# Antibody variants against an Anaerostipes HPr domain-containing protein

Target, the HPr domain-containing protein from Anaerostipes: MCEVQLMLNSIKKVNDFINIIKEYDGDFYIISGSYLLDAASVMDLFSLNLNEPILLAFQIPEQRYEILERLEPFLFSPS

Starting antibody Fv, with its heavy chain (HC) and light chain (LC) each numbered sequentially: VH: EVQLVQSGAEVKKPGSSVKVSCKASGGTFTDYDISWVRQAPGQGLEWMGVIDPEDGKTNYAQKFQGRVTITADESTSTAYMELSSLRSEDTAVYYCAREDKYTFELDYWGQGTLVTVSS VL: NFMLTQPHSVSESPGKTVTISCTRSSGNIGVGPIQWYQQRPGSAPTTVIYEFTKRPSGVPDRFSGSIDSSSNSASLTISGLKTEDEADYYCQSVNAKVKALVFGGGTKLTVL

A model of the two together, with the target as the first chain:
């Protein structure tokens, strides 16, 4: 399971993110407390406080690093 | 036991071509990619390109684009690297290595083939 | 495209600890895996660390790998240094978009 923190703090980022992950044949989840949300669901994403980092989880082993590279604009890097 | 055995050393003149072979044994040839890496005397490792033996797709380092051709023969479990328009700066040890499709690790390497280009 | 920068050489005494850095010039260090290879004179390289921190079977646990997002770098640490560790060490990553491998320039480790 690959887990990364993202910052999706604009409508454009949310749309760009969803368009990227929909290209892949696999499930993408947002981990929020004790439950999982569908990362490809606009409704689920906008139910979150998108001014804070969110935790993405997915498992697509052969495409893991390709996906990470494409998600780089959304990565949250605490300083 | 996985093993990659390369063809023997070669001495070449400038302007000619060289073709190095890499025979794989002890694994499933099409489950891994084959990368080619060279090393000039006293220098570091330089990636040249890769082939997926299952479909024959290749990717080449920009430096070698147009001069390198990598092929694979599934029936003999053998990969080949051909470098054309040789120059003295192409003098190096040429390695083939088995590449993991998930991690991109080069987990098994051939013994290396010394190619000497001299006038 | 990106480069991986390593120190040209490092040296340390037997029994001590050495760390070799590998700094990525652009893009996040974590979006491409980091492997570490050991090359003794006259031999092909062999893996000592793959995927940032993992050791292949047969590699002693005194070899360890790490990453540091703030410096955008990976590191190979060798503790309990032995004279047999004297070798060249290379880090390697990948530009996964174009499936092109990238090697660092290499580090000569001297054990004296």
């Amino acid at each position: 399971m690959c887990e990364v923190q993202l910052m999706l703090n604009s409508i454009k980022k949310v749309n760009d993110f969803i368009n990227i992950i929909k290209e892949y044949d696999g499930d993408f989840y947002i981990i929020s407390g004790s439950y999982l949300l569908d990362a490809a669901s606009v409704m689920d994403l906008f139910s979150l406080n998108l001014n804070e980092p969110i935790l993405l989880a997915f498992q697509i082993p052969e495409q893991r690093y390709e996906i990470l590279e494409r998600l780089e604009p959304f990565l949250f890097s605490p300083s | 036991e996985v093993q990659l055995v390369q063809s023997g050393a070669e001495v070449k003149k400038p302007g000619s071509s060289v073709k190095v072979s890499c025979k794989a044994s002890g694994g499933t040839f099409t489950d891994y990619d084959i990368s080619w890496v060279r090393q000039a005397p006293g220098q570091g490792l330089e990636w040249m390109g890769v082939i997926d033996p299952e479909d024959g797709k290749t990717n080449y380092a920009q430096k070698f684009q147009g001069r390198v051709t990598i092929t694979a023969d599934e029936s003999t479990s053998t990969a080949y690297m051909e470098l054309s328009s040789l120059r003295s700066e192409d003098t190096a040890v040429y390695y083939c290595a088995r590449e993991d499709k998930y991690t991109f690790e080069l987990d098994y390497w051939g013994q290396g083939t010394l190619v000497t280009v001299s006038s | 495209n990106f480069m991986l920068t390593q120190p040209h050489s490092v040296s340390e005494s037997p029994g001590k600890t050495v760390t070799i850095s590998c700094t990525r010039s652009s893009g996040n260090i974590g979006v491409g895996p980091i492997q570490w290879y050991q090359q003794r004179p006259g031999s092909a390289p062999t893996t000592v660390i793959y995927e940032f921190t993992k050791r292949p079977s047969g590699v002693p646990d005194r070899f360890s790998g790490s990453i540091d997002s703030s410096s955008n770098s990976a590191s190979l640490t060798i503790s309990g240094l032995k004279t047999e560790d004297e070798a060249d060490y290379y880090c390697q990553s990948v530009n996964a978009k174009v499936k092109a491998l990238v090697f660092g320039g290499g580090t000569k480790l001297t054990v004296l």

All structures and effects on binding described here were computed from a model of the interface, and none was measured.

## HC Tyr102 to Ile and LC Pro33 to Leu

HC Tyr102, which lay against target Pro61 and Glu62, became Ile, and LC Pro33, which rested on target Tyr65, became Leu. Predicted affinity decreased sharply, and the antibody could not be placed reliably. Either ring may have provided a fit that a branched side chain could not reproduce. The starting sequence remained the working design.

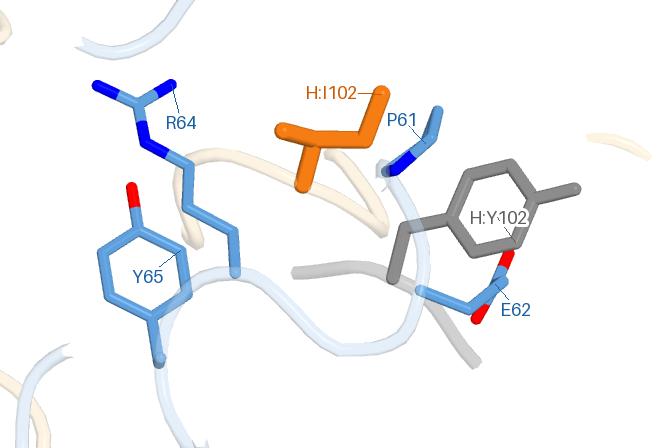
HC Tyr102 to Ile, with the old side chain in gray, the new one in orange, and target Pro61, Glu62, Arg64 and Tyr65 in blue. In every panel, a dashed line is a polar contact in that particular model; the discussion ignores those that don't recur across predictions.

## LC Val31 to Asp

Asp replaced LC Val31, a CDR-L1 residue packed against target Leu68 and Glu69. The result was a large predicted loss, with no dependable binding arrangement. A carboxylate probably suited neither the nonpolar leucine nor the negatively charged glutamate.

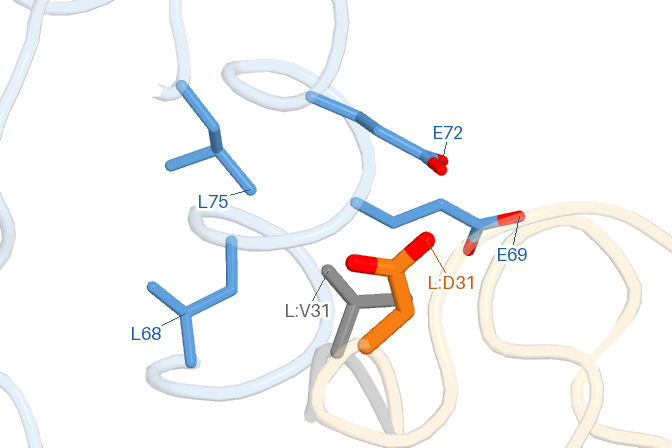
LC Val31 to Asp, overlaid on the working design's pose, with target Leu68, Glu69, Glu72 and Leu75.

## LC Ala96 to Arg

In CDR-L3, LC Ala96 touched target Tyr65 and was changed to Arg. Predicted affinity decreased. The modelled complex was too uncertain to show new contacts, but a space suited to a methyl group may have been too tight for arginine.

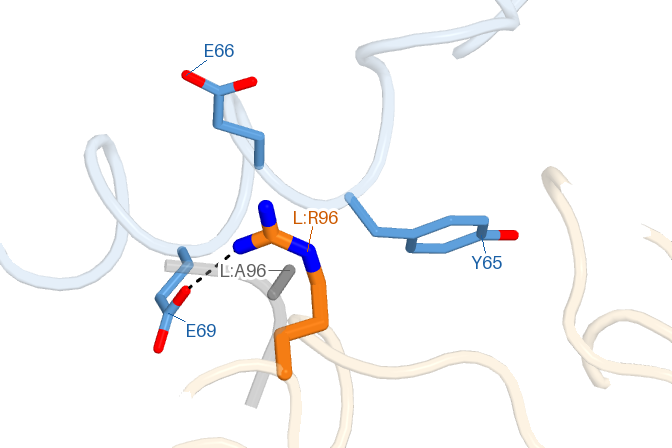
LC Ala96 to Arg, with target Tyr65, Glu66 and Glu69.

## LC Lys97 to Arg

LC Lys97, which made a backbone hydrogen bond to target Glu69, became Arg. This brought a predicted gain, and the variant became the working design.

Arg kept the hydrogen bond, packed against target Glu69 and Arg70, and formed a salt bridge with Glu69. These additions apparently outweighed the cost of sitting near the positive charge of Arg70.

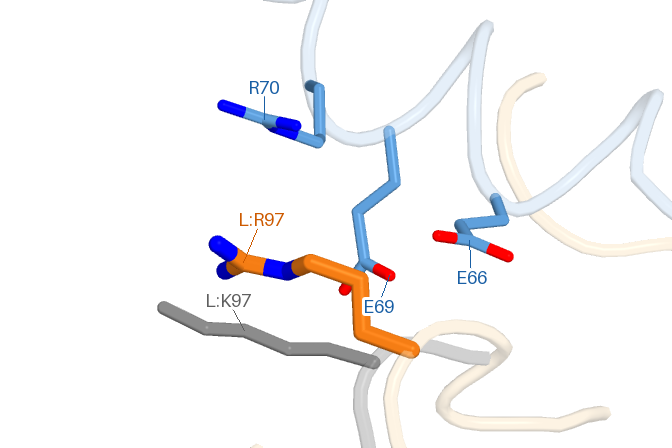
LC Lys97 to Arg, with target Glu66, Glu69 and Arg70.

## HC Phe104 to Trp and LC Arg97 to Lys

HC Phe104, which only grazed target Tyr65, became Trp, while LC Arg97, engaged with target Glu69 and Arg70, returned to Lys. Predicted affinity decreased greatly, and no reliable pose emerged. Undoing the previous gain presumably explained part of this, and the bulkier Trp may have added crowding.

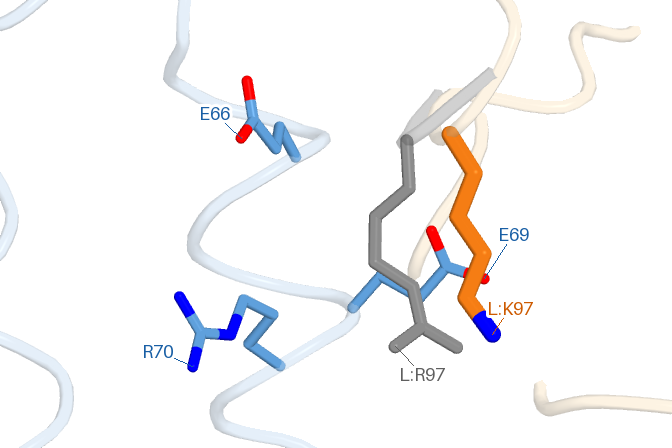
LC Arg97 to Lys, with target Glu66, Glu69 and Arg70.

## HC Phe104 to Met

This variant changed only HC Phe104, at the edge of target Tyr65, to Met. A large predicted loss followed, leaving the antibody's placement uncertain. So light a contact hardly explained the result. The rigid ring may have supported the shape of CDR-H3 in a way that flexible methionine could not.

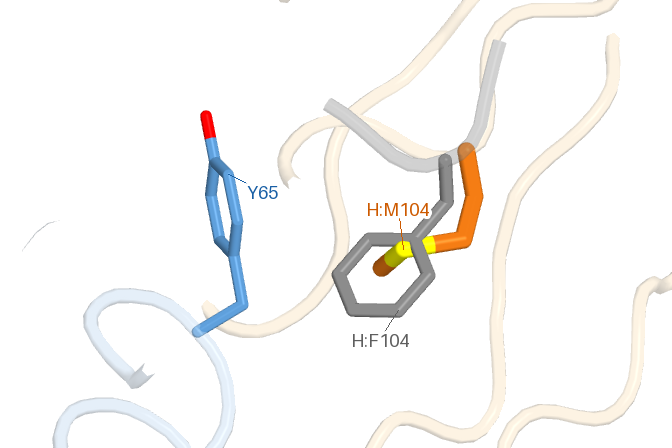
HC Phe104 to Met, with target Tyr65.

## HC Tyr102 to His and LC Gly32 to Ala

His replaced HC Tyr102 against target Pro61 and Glu62, and Ala replaced LC Gly32, which scarcely reached target Tyr65. Together they produced a predicted loss.

Both new residues kept their predecessors' contacts, but LC Glu51 no longer packed against target Tyr65. The smaller ring may have covered its patch less well, or the added methyl may have disturbed the surroundings of Tyr65. The paired changes left that question open.

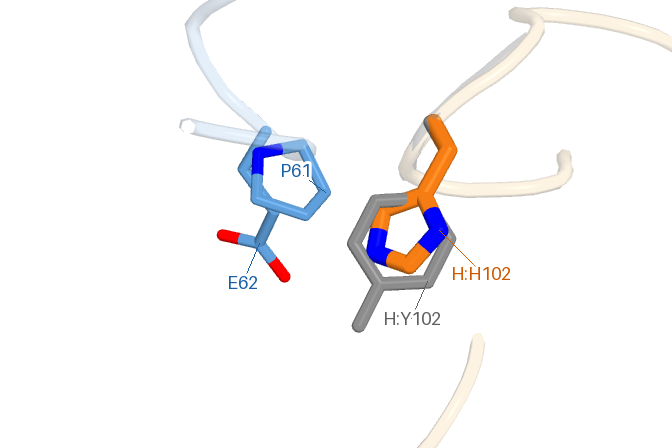
HC Tyr102 to His, with target Pro61 and Glu62.

## LC Phe52 to Trp

LC Phe52 in CDR-L2 leaned on target Tyr65 and was enlarged to Trp. Predicted affinity decreased. Trp still met Tyr65, and HC Phe104 gained packing there, while LC Glu51 lost it. The larger ring probably rearranged a close-fitting group of side chains for the worse.

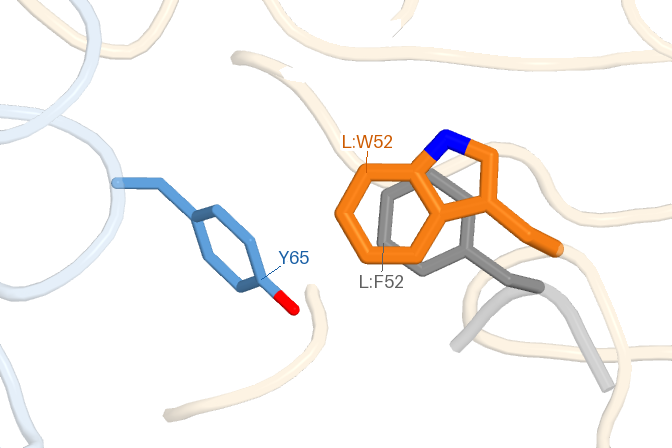
LC Phe52 to Trp, with target Tyr65.

## LC Pro33 to Gly

LC Pro33, another neighbour of target Tyr65, became Gly. The predicted loss was large, and the complex had no trustworthy geometry. Proline both offers a nonpolar surface and restrains the backbone, so glycine probably removed a contact and loosened CDR-L1 at once.

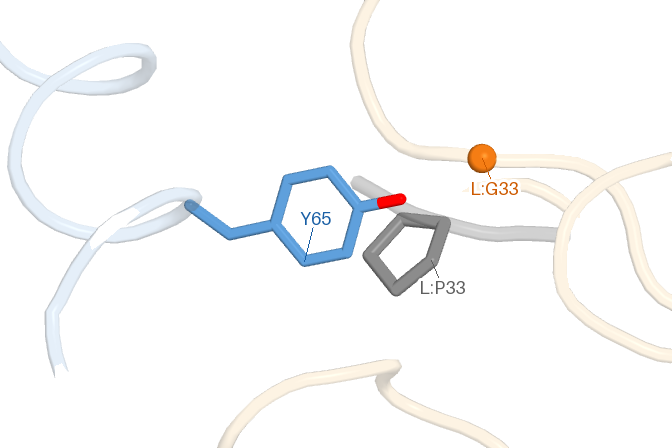
LC Pro33 to Gly, with target Tyr65.

## LC Gly30 to Ile and LC Arg97 to Gly

LC Gly30, in faint contact with target Tyr65 and Leu68, became Ile. LC Arg97, which bonded to target Glu69 and lay against Arg70, became Gly. Predicted affinity increased, and both changes entered the working design.

Ile30 reached target Leu75, while Gly97 kept only the backbone hydrogen bond to Glu69. New hydrophobic packing, relief of repulsion near Arg70, or both could have compensated for the lost salt bridge. Neither change could be credited alone.

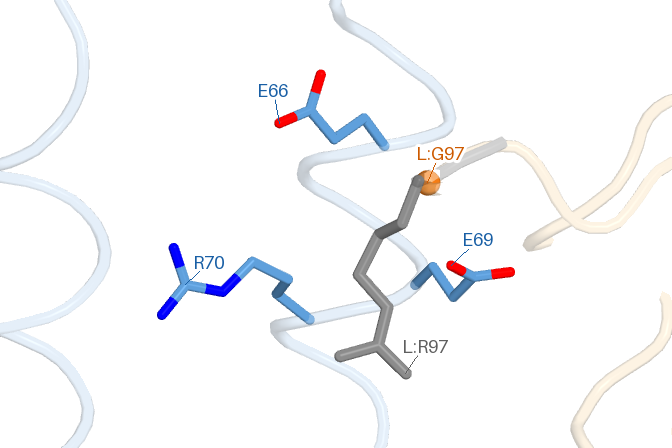
LC Arg97 to Gly, with target Glu66, Glu69 and Arg70.

## LC Glu51 to Tyr

Tyr replaced LC Glu51, which formed a salt bridge with target Arg64 and both hydrogen-bonded to and packed against target Tyr65. Predicted affinity decreased steeply, and the binding mode became uncertain. A bulky, neutral ring probably could not reproduce the carboxylate's polar contacts in that space.

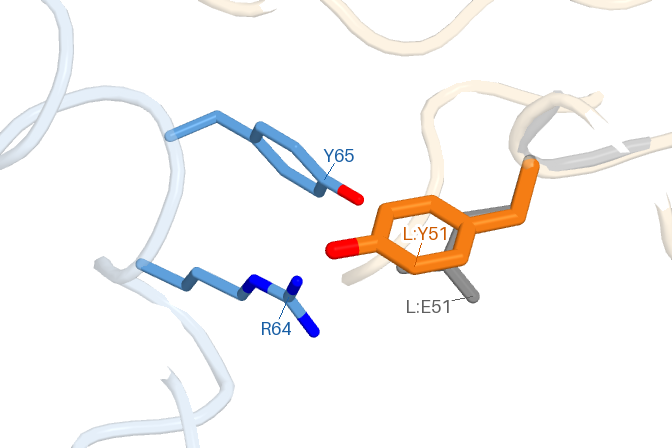
LC Glu51 to Tyr, overlaid on the working design's pose, with target Arg64 and Tyr65.

## HC Lys101 to Val

HC Lys101, which just brushed target Glu62, became Val. Predicted affinity was essentially unchanged, and the working design kept Lys. Val made similarly marginal contact, suggesting that the positive charge contributed little in this setting.

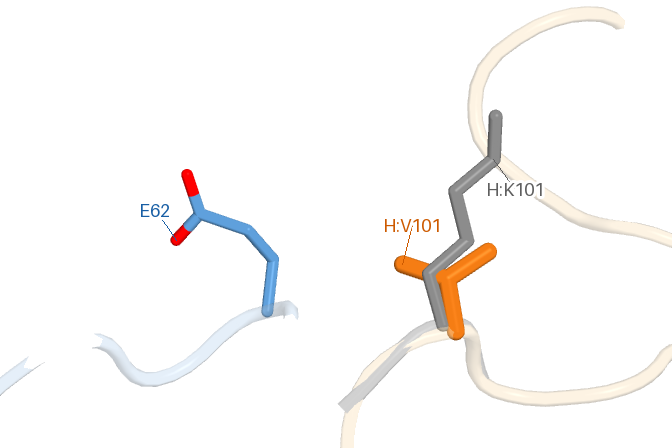
HC Lys101 to Val, with target Glu62.

## LC Asn95 to Arg

LC Asn95 sat at the fringe of target Glu69 and was changed to Arg. The variant showed a predicted gain and became the working design.

Arg95 itself still hardly touched Glu69, although HC Lys101 now packed against target Glu62. The local contacts did not explain the gain. Longer-range attraction to this acidic part of the target was one possible cause.

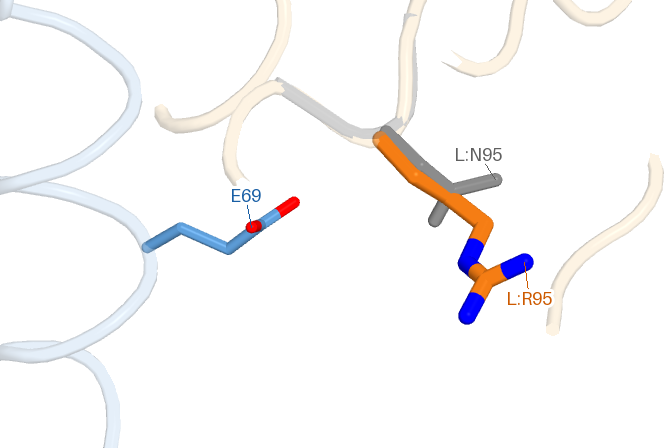
LC Asn95 to Arg, with target Glu69.

## HC Tyr102 to Val and LC Arg95 to Asp

HC Tyr102, on target Pro61 and Glu62, became Val, and LC Arg95, near target Glu69, became Asp. Predicted affinity decreased.

Val retained the same partners, while Asp brought a negative charge close to Glu69. HC Phe104 lost its packing with target Tyr65, and LC Ala96 lost a backbone hydrogen bond to Glu69, although LC Glu51 regained a salt bridge to target Arg64 that had lapsed. Charge repulsion was a plausible cause, but removing the aromatic ring could also have mattered.

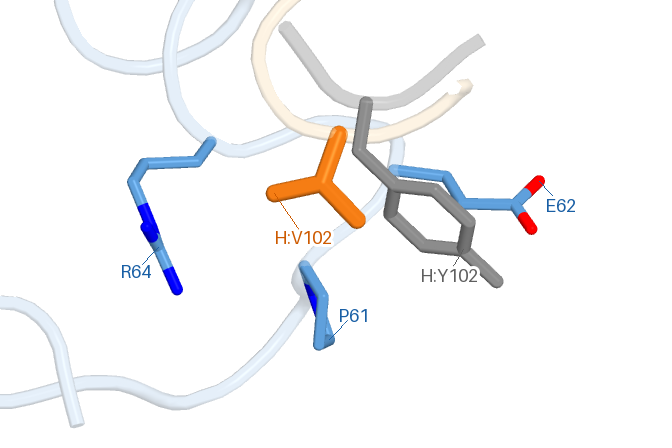
HC Tyr102 to Val, with target Pro61, Glu62 and Arg64.

## LC Phe52 to Asp and LC Ala96 to Val

LC Phe52 became Asp and LC Ala96 became Val. Both original residues touched target Tyr65, and Ala96 also made a backbone hydrogen bond to target Glu69. The pair gave a large predicted loss.

Asp52 found no stable partner, whereas Val96 kept alanine's contacts and added target Glu66. HC Lys101, Tyr102 and Phe104 lost their packing with target Glu62, Pro61 and Tyr65, respectively. The missing ring, the extra bulk at LC 96, or both may have shifted the antibody enough to loosen CDR-H3's hold.

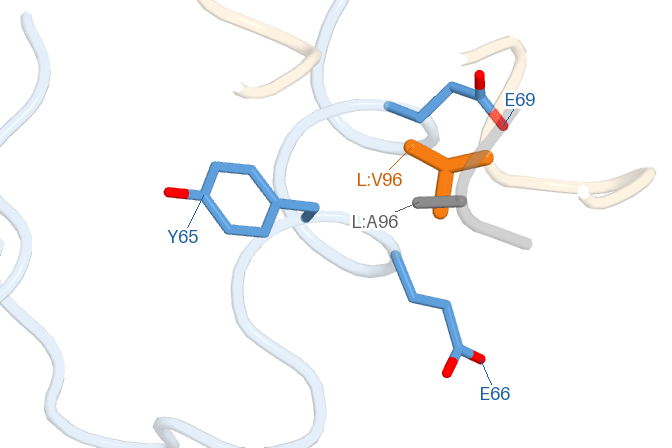
LC Ala96 to Val, with target Tyr65, Glu66 and Glu69.

## LC Glu51 to Tyr with LC Arg95 present

LC Glu51 was again changed to Tyr. In this working design it packed against and hydrogen-bonded to target Tyr65, without the salt bridge to target Arg64. Predicted affinity decreased sharply, and no credible pose was obtained. This suggested that glutamate's value lay at least partly in its fit with Tyr65.

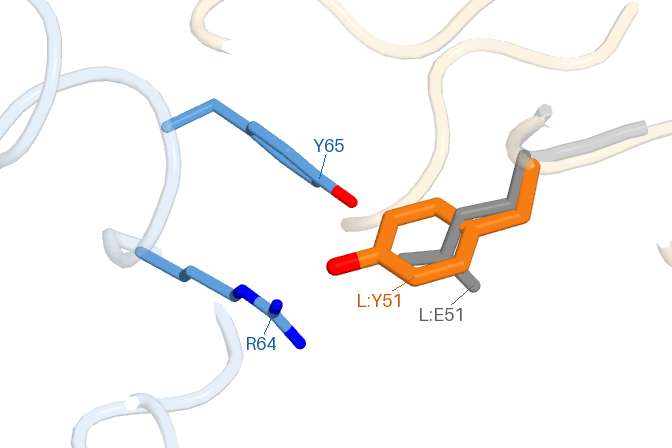
LC Glu51 to Tyr, superimposed on the working design's pose, with target Arg64 and Tyr65.

## HC Glu99 to Leu

HC Glu99, a CDR-H3 residue with no consistent target contact, became Leu. Predicted affinity held about level, so Glu was retained. Leu did not engage the target either, and a new hydrogen bond between LC Asn28 and target Ser77 brought no evident benefit.

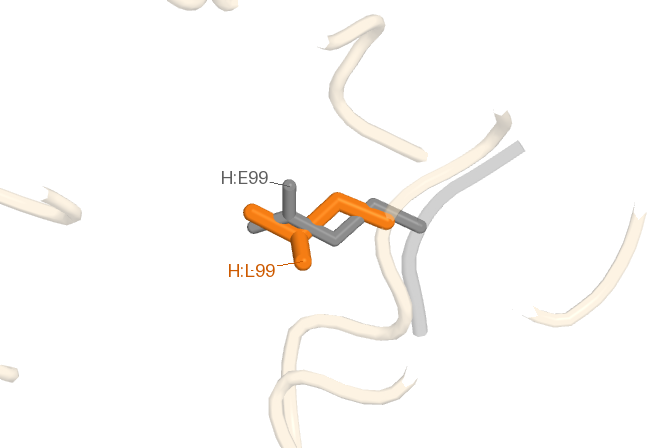
HC Glu99 to Leu, with no target residue near enough to be drawn.

## The final design: LC Gly30 to Ile, Asn95 to Arg and Lys97 to Gly

The best design carried these three LC changes, with a large predicted gain over the start and a confidently modelled interface.

Final sequence: VH: EVQLVQSGAEVKKPGSSVKVSCKASGGTFTDYDISWVRQAPGQGLEWMGVIDPEDGKTNYAQKFQGRVTITADESTSTAYMELSSLRSEDTAVYYCAREDKYTFELDYWGQGTLVTVSS VL: NFMLTQPHSVSESPGKTVTISCTRSSGNIIVGPIQWYQQRPGSAPTTVIYEFTKRPSGVPDRFSGSIDSSSNSASLTISGLKTEDEADYYCQSVRAGVKALVFGGGTKLTVL

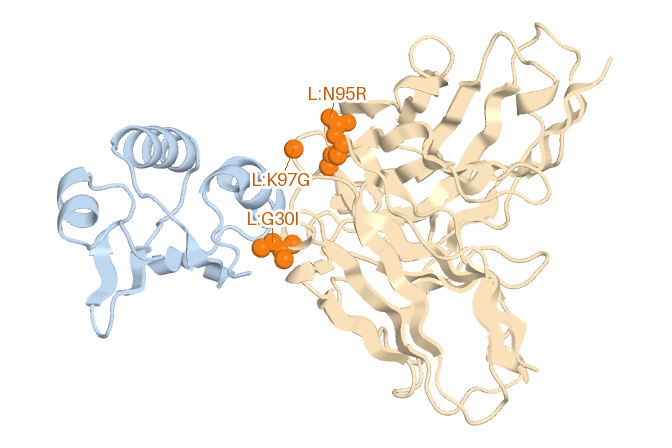
The final complex, with the target in pale blue, the antibody in pale orange, and side chains that differ from the start as orange spheres.

## What the predictions favored against this target

The modelled interface centred on target Tyr65, a helix residue surrounded by LC Pro33, Glu51, Phe52 and Ala96 and by HC Phe104. The predictions favored a close fit here: rigid proline at LC 33, hydrogen-bonding glutamate at LC 51, a small side chain at LC 96, and phenylalanine at LC 52 and HC 104.

Farther along, they favored nonpolar side chains, with LC Val31 against target Leu68, Glu69 and Glu72, and LC Ile30 against target Leu75, although Ile30 was only tested together with LC Gly97. Backbone hydrogen bonds linked LC Asn28 to target Glu72, and LC Ala96 and Gly97 to target Glu69. Near Glu69, Arg was preferred over Asn at LC 95 and over Lys at LC 97, though the best design needed no salt bridge from LC 97.

At the other end, HC Tyr102 covered the target loop at Pro61 and Glu62. Tyrosine remained the safest choice, but every replacement came with a second change. HC 99 and HC 101 each tolerated a nonpolar substitute.

The predictions argued against adding negative charge near target Leu68 and Glu69, forcing larger side chains around target Tyr65, and removing the rings that enclosed it.